# Mutating a minibinder against a MarR family regulator

The binder covers a mostly helical surface on a MarR family transcriptional regulator from Bacteroidia, where hydrophobic patches lie among polar and charged side chains. Its first helix makes most of the contacts, with help from the second.

Target: MHTTEILIQLRQIMRSINHESKRIEKDYGVSIPQVLCLKYLKESPQFQTSQNDLRLFLKLTSSTMNGIIERLEKKGLIARLPKMGDKRKVMLSLTSKGDKLISSLPPLLEDRLARNLENLDQEKITEIKSNLDFLSKLMG

Starting binder: HPSPEEKFIKDKIQFVYQFFLYMSELRLLKREYKQTGDPKVLKKIIEDLRDLIELIADFAAKYGGKDKAAIEAAEAQIVEFLQ

Computed backbone of the complex, before any changes:
């Protein structure tokens, strides 16, 4: 029953990700999407990016992203840069407080998953499909 | 280019990922609302729940017959959150 064992392992992985998320939220007072925003800013040139870039990276709605940004700003973890001309373009910067928070965190599985979704290639998809096909044949 | 099966796997990974992001934000908001009673926080909870429900509905429209278990698991977690 390899398919059953794989489904159990997937369920265990999902529980582990959820448990890690709850621990970070409790210990550091930030949500995972907030952490991912801070990490994205840390990796951006001059620690700055647009709010739209963050939204596209996380694939969340504009409403949810606005709330996340507002809360990060209230905590002093990011800052809105002064608008110079086009008010529709919101630029955000990582603060030193935000940088210190990221430096205190362990690597997150959710961060690795987000990057893999953006960069999922044919070789990885083929590997997953091959493993699923193999298990299906064993069950037949 | 990708097969229907490859597209399903990618869409499911993205669905699970986005679902966890929404739940993480919602849990933090719930804790803050319990501590402050701030109606603005409650409003954000309601807005994020609507977006999460739309995410689930969109995935169910594409894959509800193929992956009913994922829909049921997501719904059960929302029910637990509301308690």
């Amino acid at each position: 029953m390899h398919t059953t064992e794989i489904l159990i392992q997937l369920r265990q992985i999902m529980r582990s990700i959820n448990h890690e998320s709850k621990r970070i939220e409790k210990d550091y007072g930030v949500s995972i999407p907030q952490v991912l925003c801070l990490k994205y800013l840390k990796e951006s040139p001059q620690f700055q990016t647009s709010q739209n870039d963050l939204r596209l990276f996380l694939k969340l709605t504009s409403s949810t992203m606005n709330g996340i940004i507002e809360r990060l700003e209230k905590k002093g973890l990011i800052a809105r840069l002064p608008k110079m001309g086009d008010k529709r373009k919101v630029m955000l910067s990582l603060t030193s407080k935000g940088d210190k928070l990221i430096s205190s965190l362990p690597p997150l599985l959710e961060d690795r998953l987000a990057r893999n979704l953006e960069n999922l290639d044919q070789e990885k998809i083929t590997e997953i499909k091959s493993n699923l096909d193999f298990l299906s044949k064993l069950m037949g | 280019h990708p097969s229907p099966e490859e597209k399903f796997i990618k869409d499911k990974i993205q669905f699970v990922y986005q679902f966890f992001l929404y739940m993480s934000e919602l849990r933090l908001l719930k804790r803050e609302y319990k501590q402050t009673g701030d109606p603005k926080v409650l409003k954000k909870i309601i807005e994020d729940l609507r977006d999460l429900i739309e995410l689930i509905a969109d995935f169910a429209a594409k894959y509800g017959g193929k992956d009913k278990a994922a829909i049921e698991a997501a719904e059960a977690q929302i029910v637990e959150f509301l308690q």

All structures and effects here come from computational prediction, and none has been confirmed by experiment. Each candidate is compared with the working design, the best so far. Residues belong to the binder unless identified as the target's.

## V16A+Q18N+Y22F+L28A

Q: V16 touches target M14, Q18 hydrogen-bonds to target K59's backbone, Y22 meets target L60 and T64, and L28 covers target G29 to S31. What does trimming them do?

A: Computed binding goes down. A16 loses steady contact, N18 and F22 only graze the target, and A28 keeps just target S31. The thinner interface probably explains the loss.

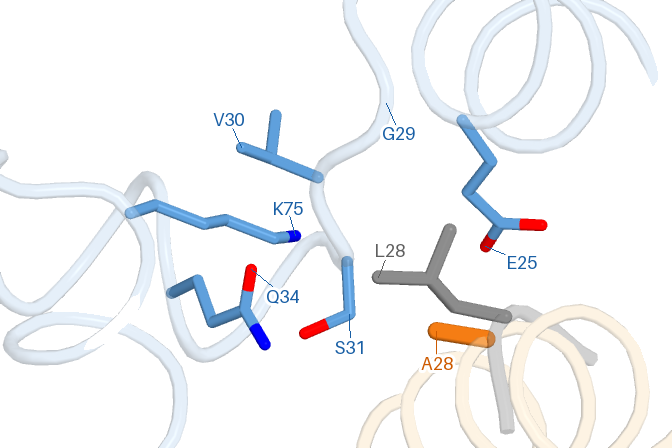
L28A near target G29, V30 and S31, with the old side chain gray, the new one orange and target residues blue. Dashes in these pictures mark polar contacts in a single prediction; the description keeps to bonds found in a majority of the models.

## Y17G+S24A+E25Q+K44R

Q: Y17 lies against target L36, L113, A114 and L117, and S24 hydrogen-bonds to target E25 and the I32 backbone. E25 and K44 pair with target R71 and E70, respectively. Can they be replaced?

A: The predicted loss is large, with no reliable pose. Removing a well-packed ring, a hydroxyl and a charge could each contribute.

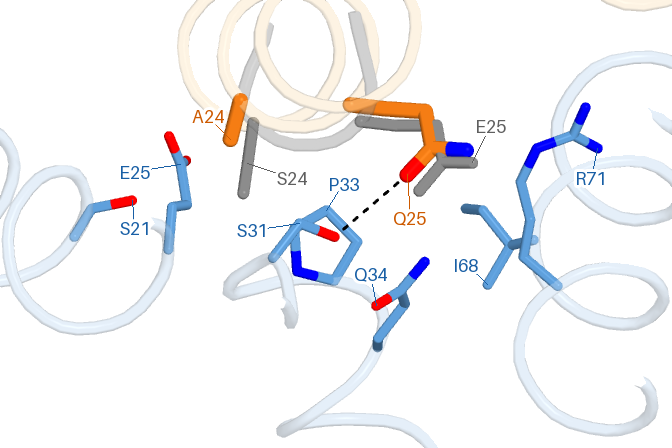
E25Q and S24A beside target E25, S31 and R71.

## L21Q+E25D

Q: L21 sits among target I32, P33, L36 and L58, while E25 bonds to target S31, Q34 and R71. How do an amide and a shorter acid fare?

A: This candidate is predicted to bind more weakly. Q21 gains a hydrogen bond to target L58's backbone, but D25 misses target Q34, and E32 loses its salt bridge to target R71. Those losses may outweigh the gain.

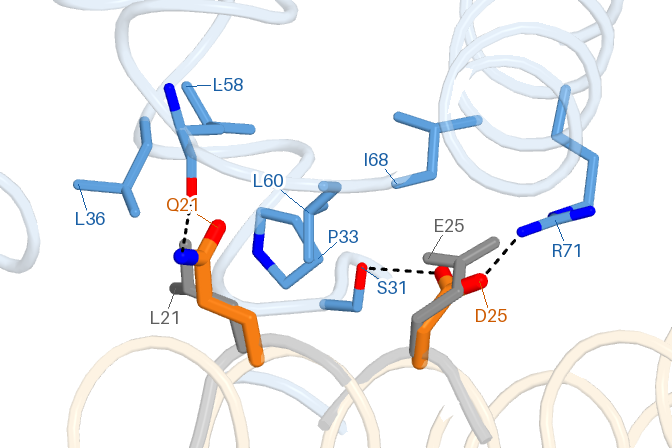
L21Q and E25D with target P33, L58 and R71.

## F19T+S24A

Q: F19 has no steady target contact, whereas S24 bonds to target E25 and I32. What if both shrink?

A: Computed binding drops sharply, and no convincing complex forms. Alanine cannot make serine's side-chain hydrogen bonds, though F19 might also support the binder's fold.

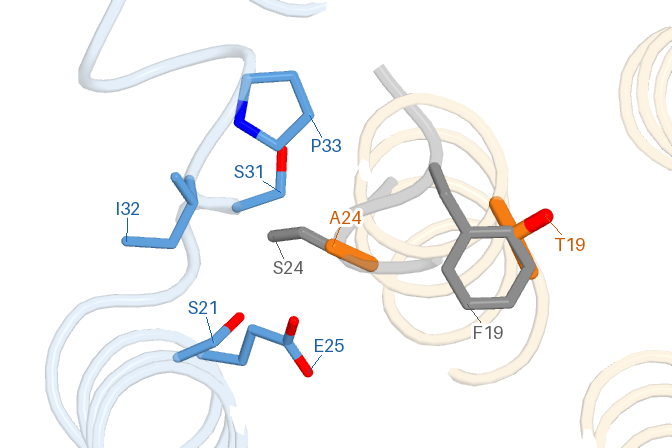
S24A and F19T near target E25 and I32.

## E32Y+V41F

Q: E32 forms a salt bridge with target R71, and V41 has no lasting target contact. Do aromatics help?

A: The pair is predicted to be neutral. Y32 rests on target R71 and hydrogen-bonds to target K75, perhaps compensating for the lost bridge. F41 stays off the interface.

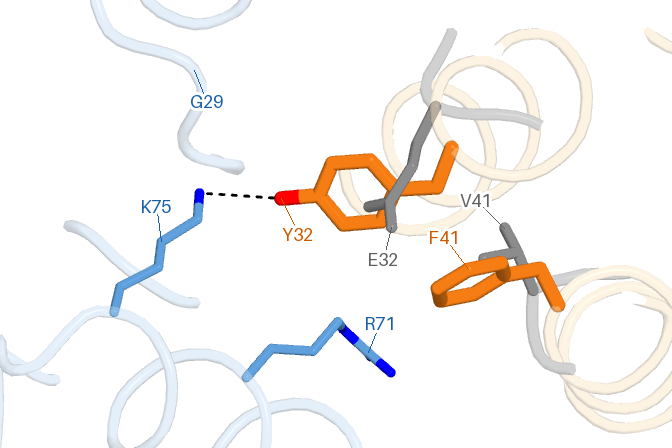
E32Y and V41F with target R71 and K75.

## I13E+L28R

Q: I13 touches target L117, and L28 lies along the target's G29 to S31 loop. Is there room for charge?

A: The mutations are predicted to be strongly deleterious, leaving no dependable pose. Charging two hydrophobic contacts is probably costly, but either could be responsible.

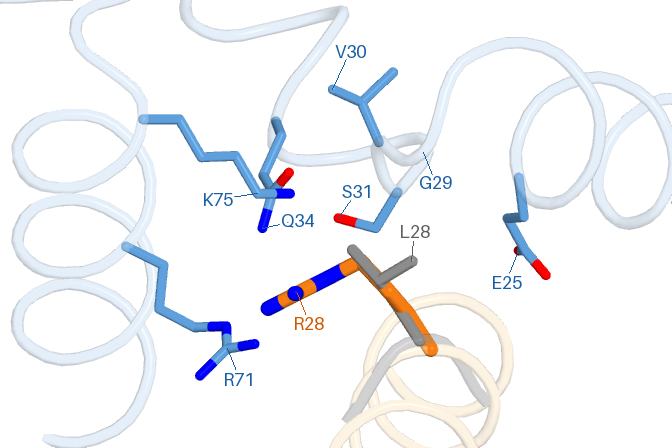
L28R, laid onto the earlier design's pose, beside target G29, V30 and S31.

## S24E+R27Y

Q: S24 and R27 both engage target E25, by hydrogen bond and salt bridge respectively. What happens with glutamate and tyrosine?

A: A large predicted loss follows, without a trustworthy pose. The pair removes a positive charge and adds a negative one near target E25, so repulsion is plausible.

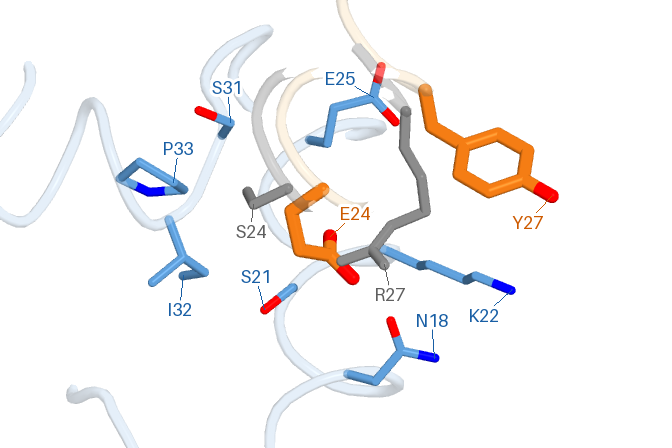
S24E and R27Y near target K22 and E25.

## I9L+Q14L

Q: I9 contacts target I128, and Q14 leans on target K59. Does leucine suit these sites?

A: Computed binding stays about level. L9 only brushes target I125, while L14 still meets target K59, presumably along its hydrocarbon stem.

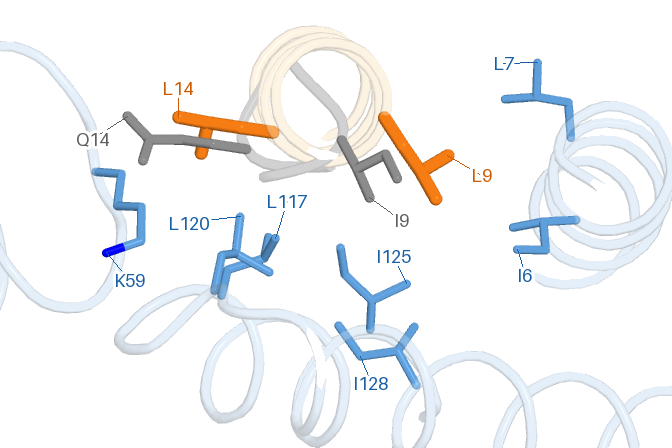
I9L and Q14L with target K59, I125 and I128.

## I9W+Y22T

Q: I9 meets target I128, and Y22 covers target L60 and T64. What if one grows and the other shrinks?

A: This is predicted to weaken binding greatly. W9 hydrogen-bonds to target S136 instead, and T22 scarcely reaches target L60. Lost aromatic packing or tryptophan's bulk could be the cause.

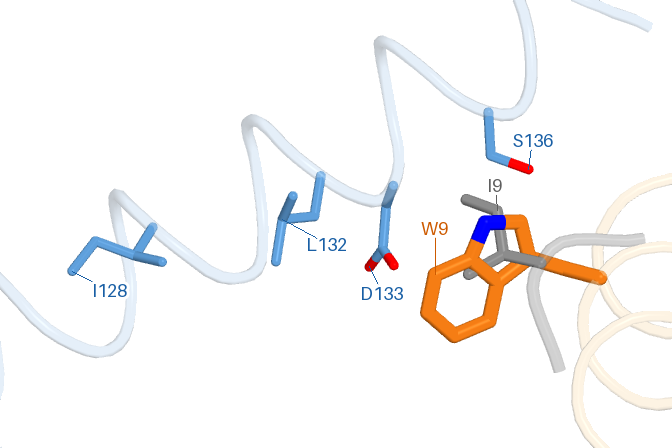
I9W near target I128 and S136.

## K10N+Q14Y

Q: K10 grazes target L120, and Q14 rests against target K59. How do asparagine and tyrosine compare?

A: Computed binding goes down. N10 has no steady contact, and Y14 keeps target K59. Q18's backbone hydrogen bond moves from target K59 to L58, and L21 and Y22 lose some packing, suggesting a less snug fit.

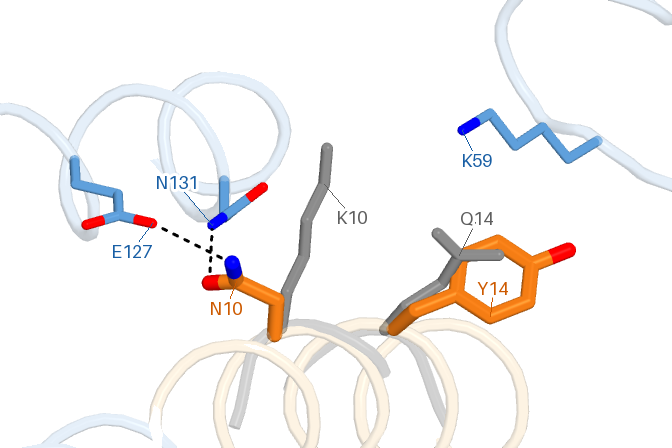
K10N and Q14Y with target K59, E127 and N131, the old binder laid onto the new pose.

## S24P+L28I+E47D+D51N

Q: S24 bonds to target E25 and I32, L28 covers the target loop around V30, E47 skims target S63, and D51 hydrogen-bonds to target T61 and T64. What do these swaps do?

A: The candidate is predicted to bind far more weakly, and no credible pose emerges. Proline is the leading suspect, since it removes the hydroxyl and tends to disrupt helices.

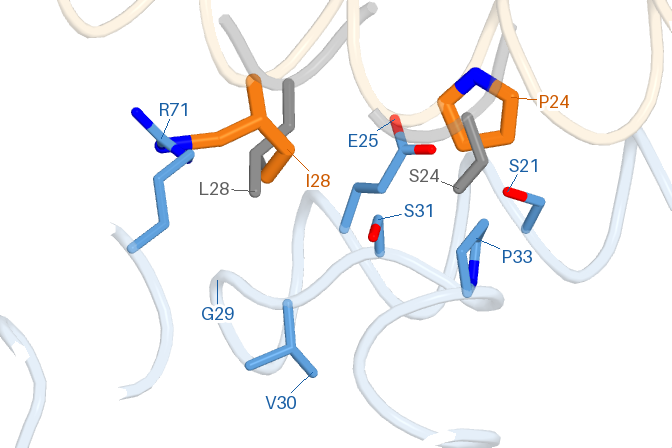
L28I and S24P beside target E25, V30 and S31.

## I9T+E32L

Q: I9 touches target I128, and E32 pairs with target R71. What if one becomes polar and the other hydrophobic?

A: The result is a steep predicted loss, with the binder's placement uncertain. Earlier candidates tolerate leucine at 9 and tyrosine at 32, so the kind of replacement or the combination seems to matter.

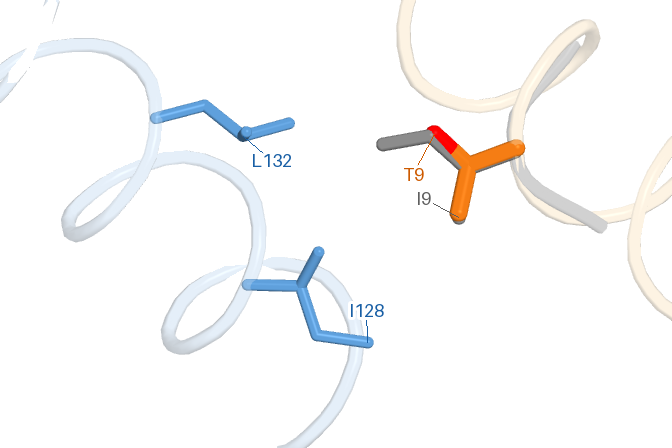
I9T, laid onto the earlier design's pose, near target I128 and L132.

## Q14R+D51N

Q: Q14 lies on target K59, and D51 bonds to target T61 and T64. What comes of adding a positive charge and removing a negative one?

A: Computed binding goes up, and this becomes the working design. N51 adds a hydrogen bond to target S63, which may help. R14 packs against target K59 despite their like charges. Neither mutation is tested alone.

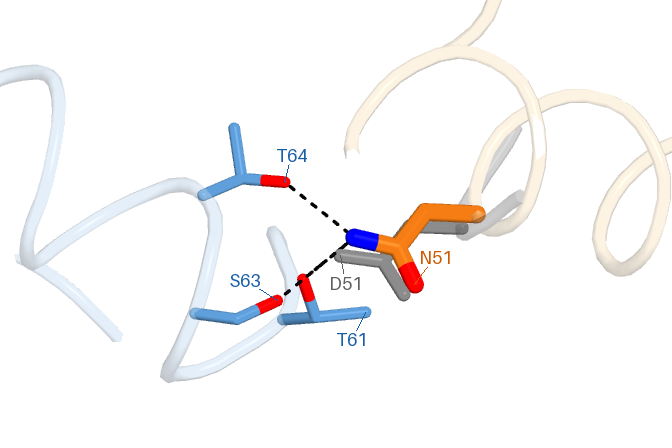
D51N with target T61, S63 and T64.

## E25D+K44L+D48N+N51D

Q: E25 engages target S31, I68 and R71. K44 pairs with target E70 but sits near the positive target R71. D48 bonds to target T64, and N51 to target T61, S63 and T64. How does changing all four go?

A: It brings a predicted gain, and the set carries forward. D25, N48 and D51 preserve their predecessors' bonds, L44 packs against target G67, and E32 gains a salt bridge to target K75. Relieving repulsion near target R71 may contribute.

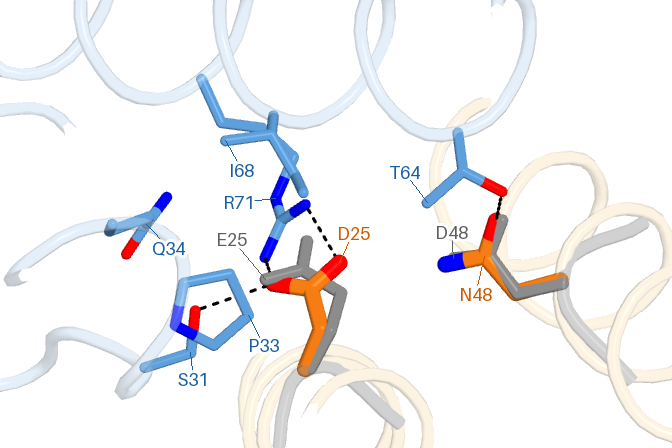
E25D and D48N near target S31, T64 and R71.

## L21Q+N48E

Q: L21 now touches target P33 and L60, while N48 hydrogen-bonds to target T64. What do glutamine and glutamate offer?

A: They are predicted to strengthen binding and join the working design. E48 only packs against target T64, but Q21 reaches target L36 and L58 too, and Q21 and Y17 bond to the target's L58 and F57 backbones, respectively. These bonds also appear in the unfavorable L21Q+E25D candidate, so their value seems to depend on context.

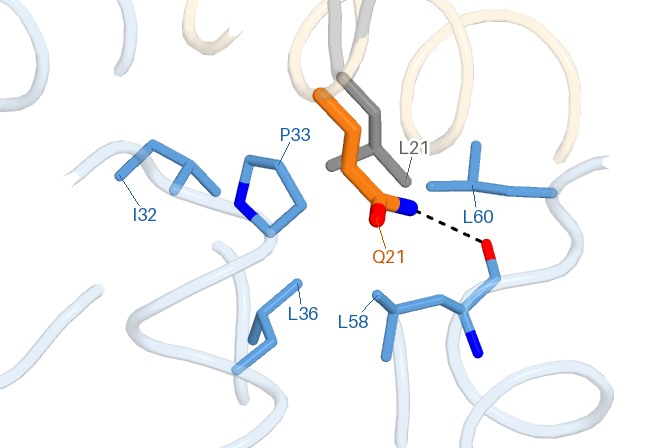
L21Q among target P33, L36, L58 and L60.

## R14G+R31I

Q: R14 contacts target K59 and L117, and R31 hydrogen-bonds to target E25's backbone. Do these arginines matter?

A: Computed binding is roughly unchanged, so the working design stands. G14 hardly touches target L117, I31 has no steady contact, and Q18 loses its bond to target K59. The contacts do not explain why this costs so little.

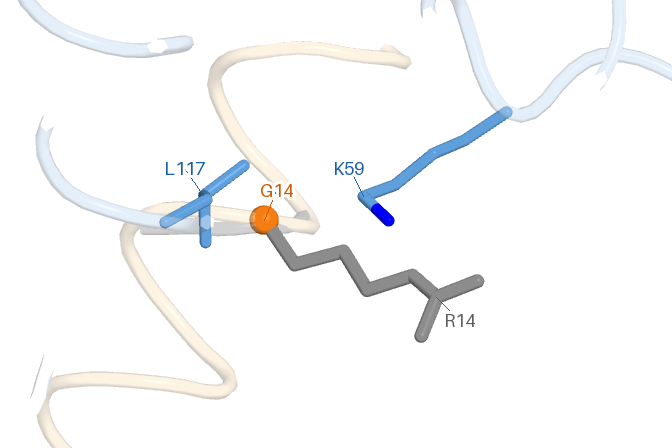
R14G beside target K59 and L117.

## What this target wants

The best design carries Q14R+L21Q+E25D+K44L+D48E. It has a confidently modelled interface and is predicted to bind far more tightly than the starting binder.

Final binder: HPSPEEKFIKDKIRFVYQFFQYMSDLRLLKREYKQTGDPKVLKLIIEELRDLIELIADFAAKYGGKDKAAIEAAEAQIVEFLQ

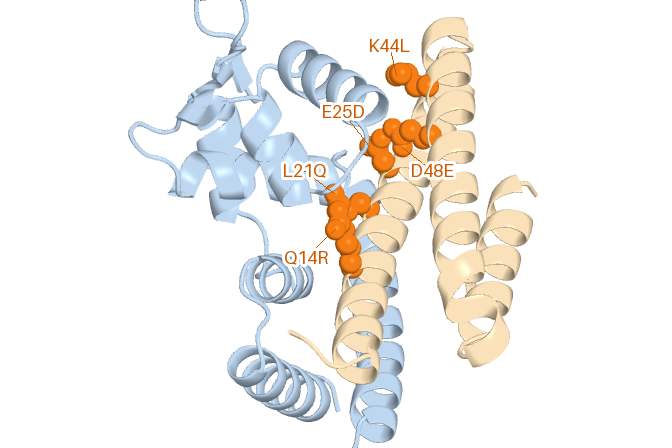
The final complex, target pale blue and binder pale orange, with side chains that differ from the start as orange spheres.

Since mutations always come in groups, lessons about single positions are inferences. The predictions favor a hydrophobic face on the first helix: I13 on target L117, V16 and F20 around target M14, aromatic Y17 and Y22 near target L36 and L60, and L28 on the target's G29 loop.

They also favor small, polar S24 and positive R27 beside target E25, and an acid at 25 facing target R71. Position 51 suits aspartate or asparagine, bonding to target T61 and T64. Glutamine at 21, reaching the target backbone, is favored in the later setting, alongside L44 and E48. Positions 14 and 31 appear more forgiving.

The predictions argue against stripping aromatic contacts, charging positions 13 and 28 together, or straying far from isoleucine or leucine at 9. Above all, they favor keeping S24, as every candidate that replaces it loses a reliable pose.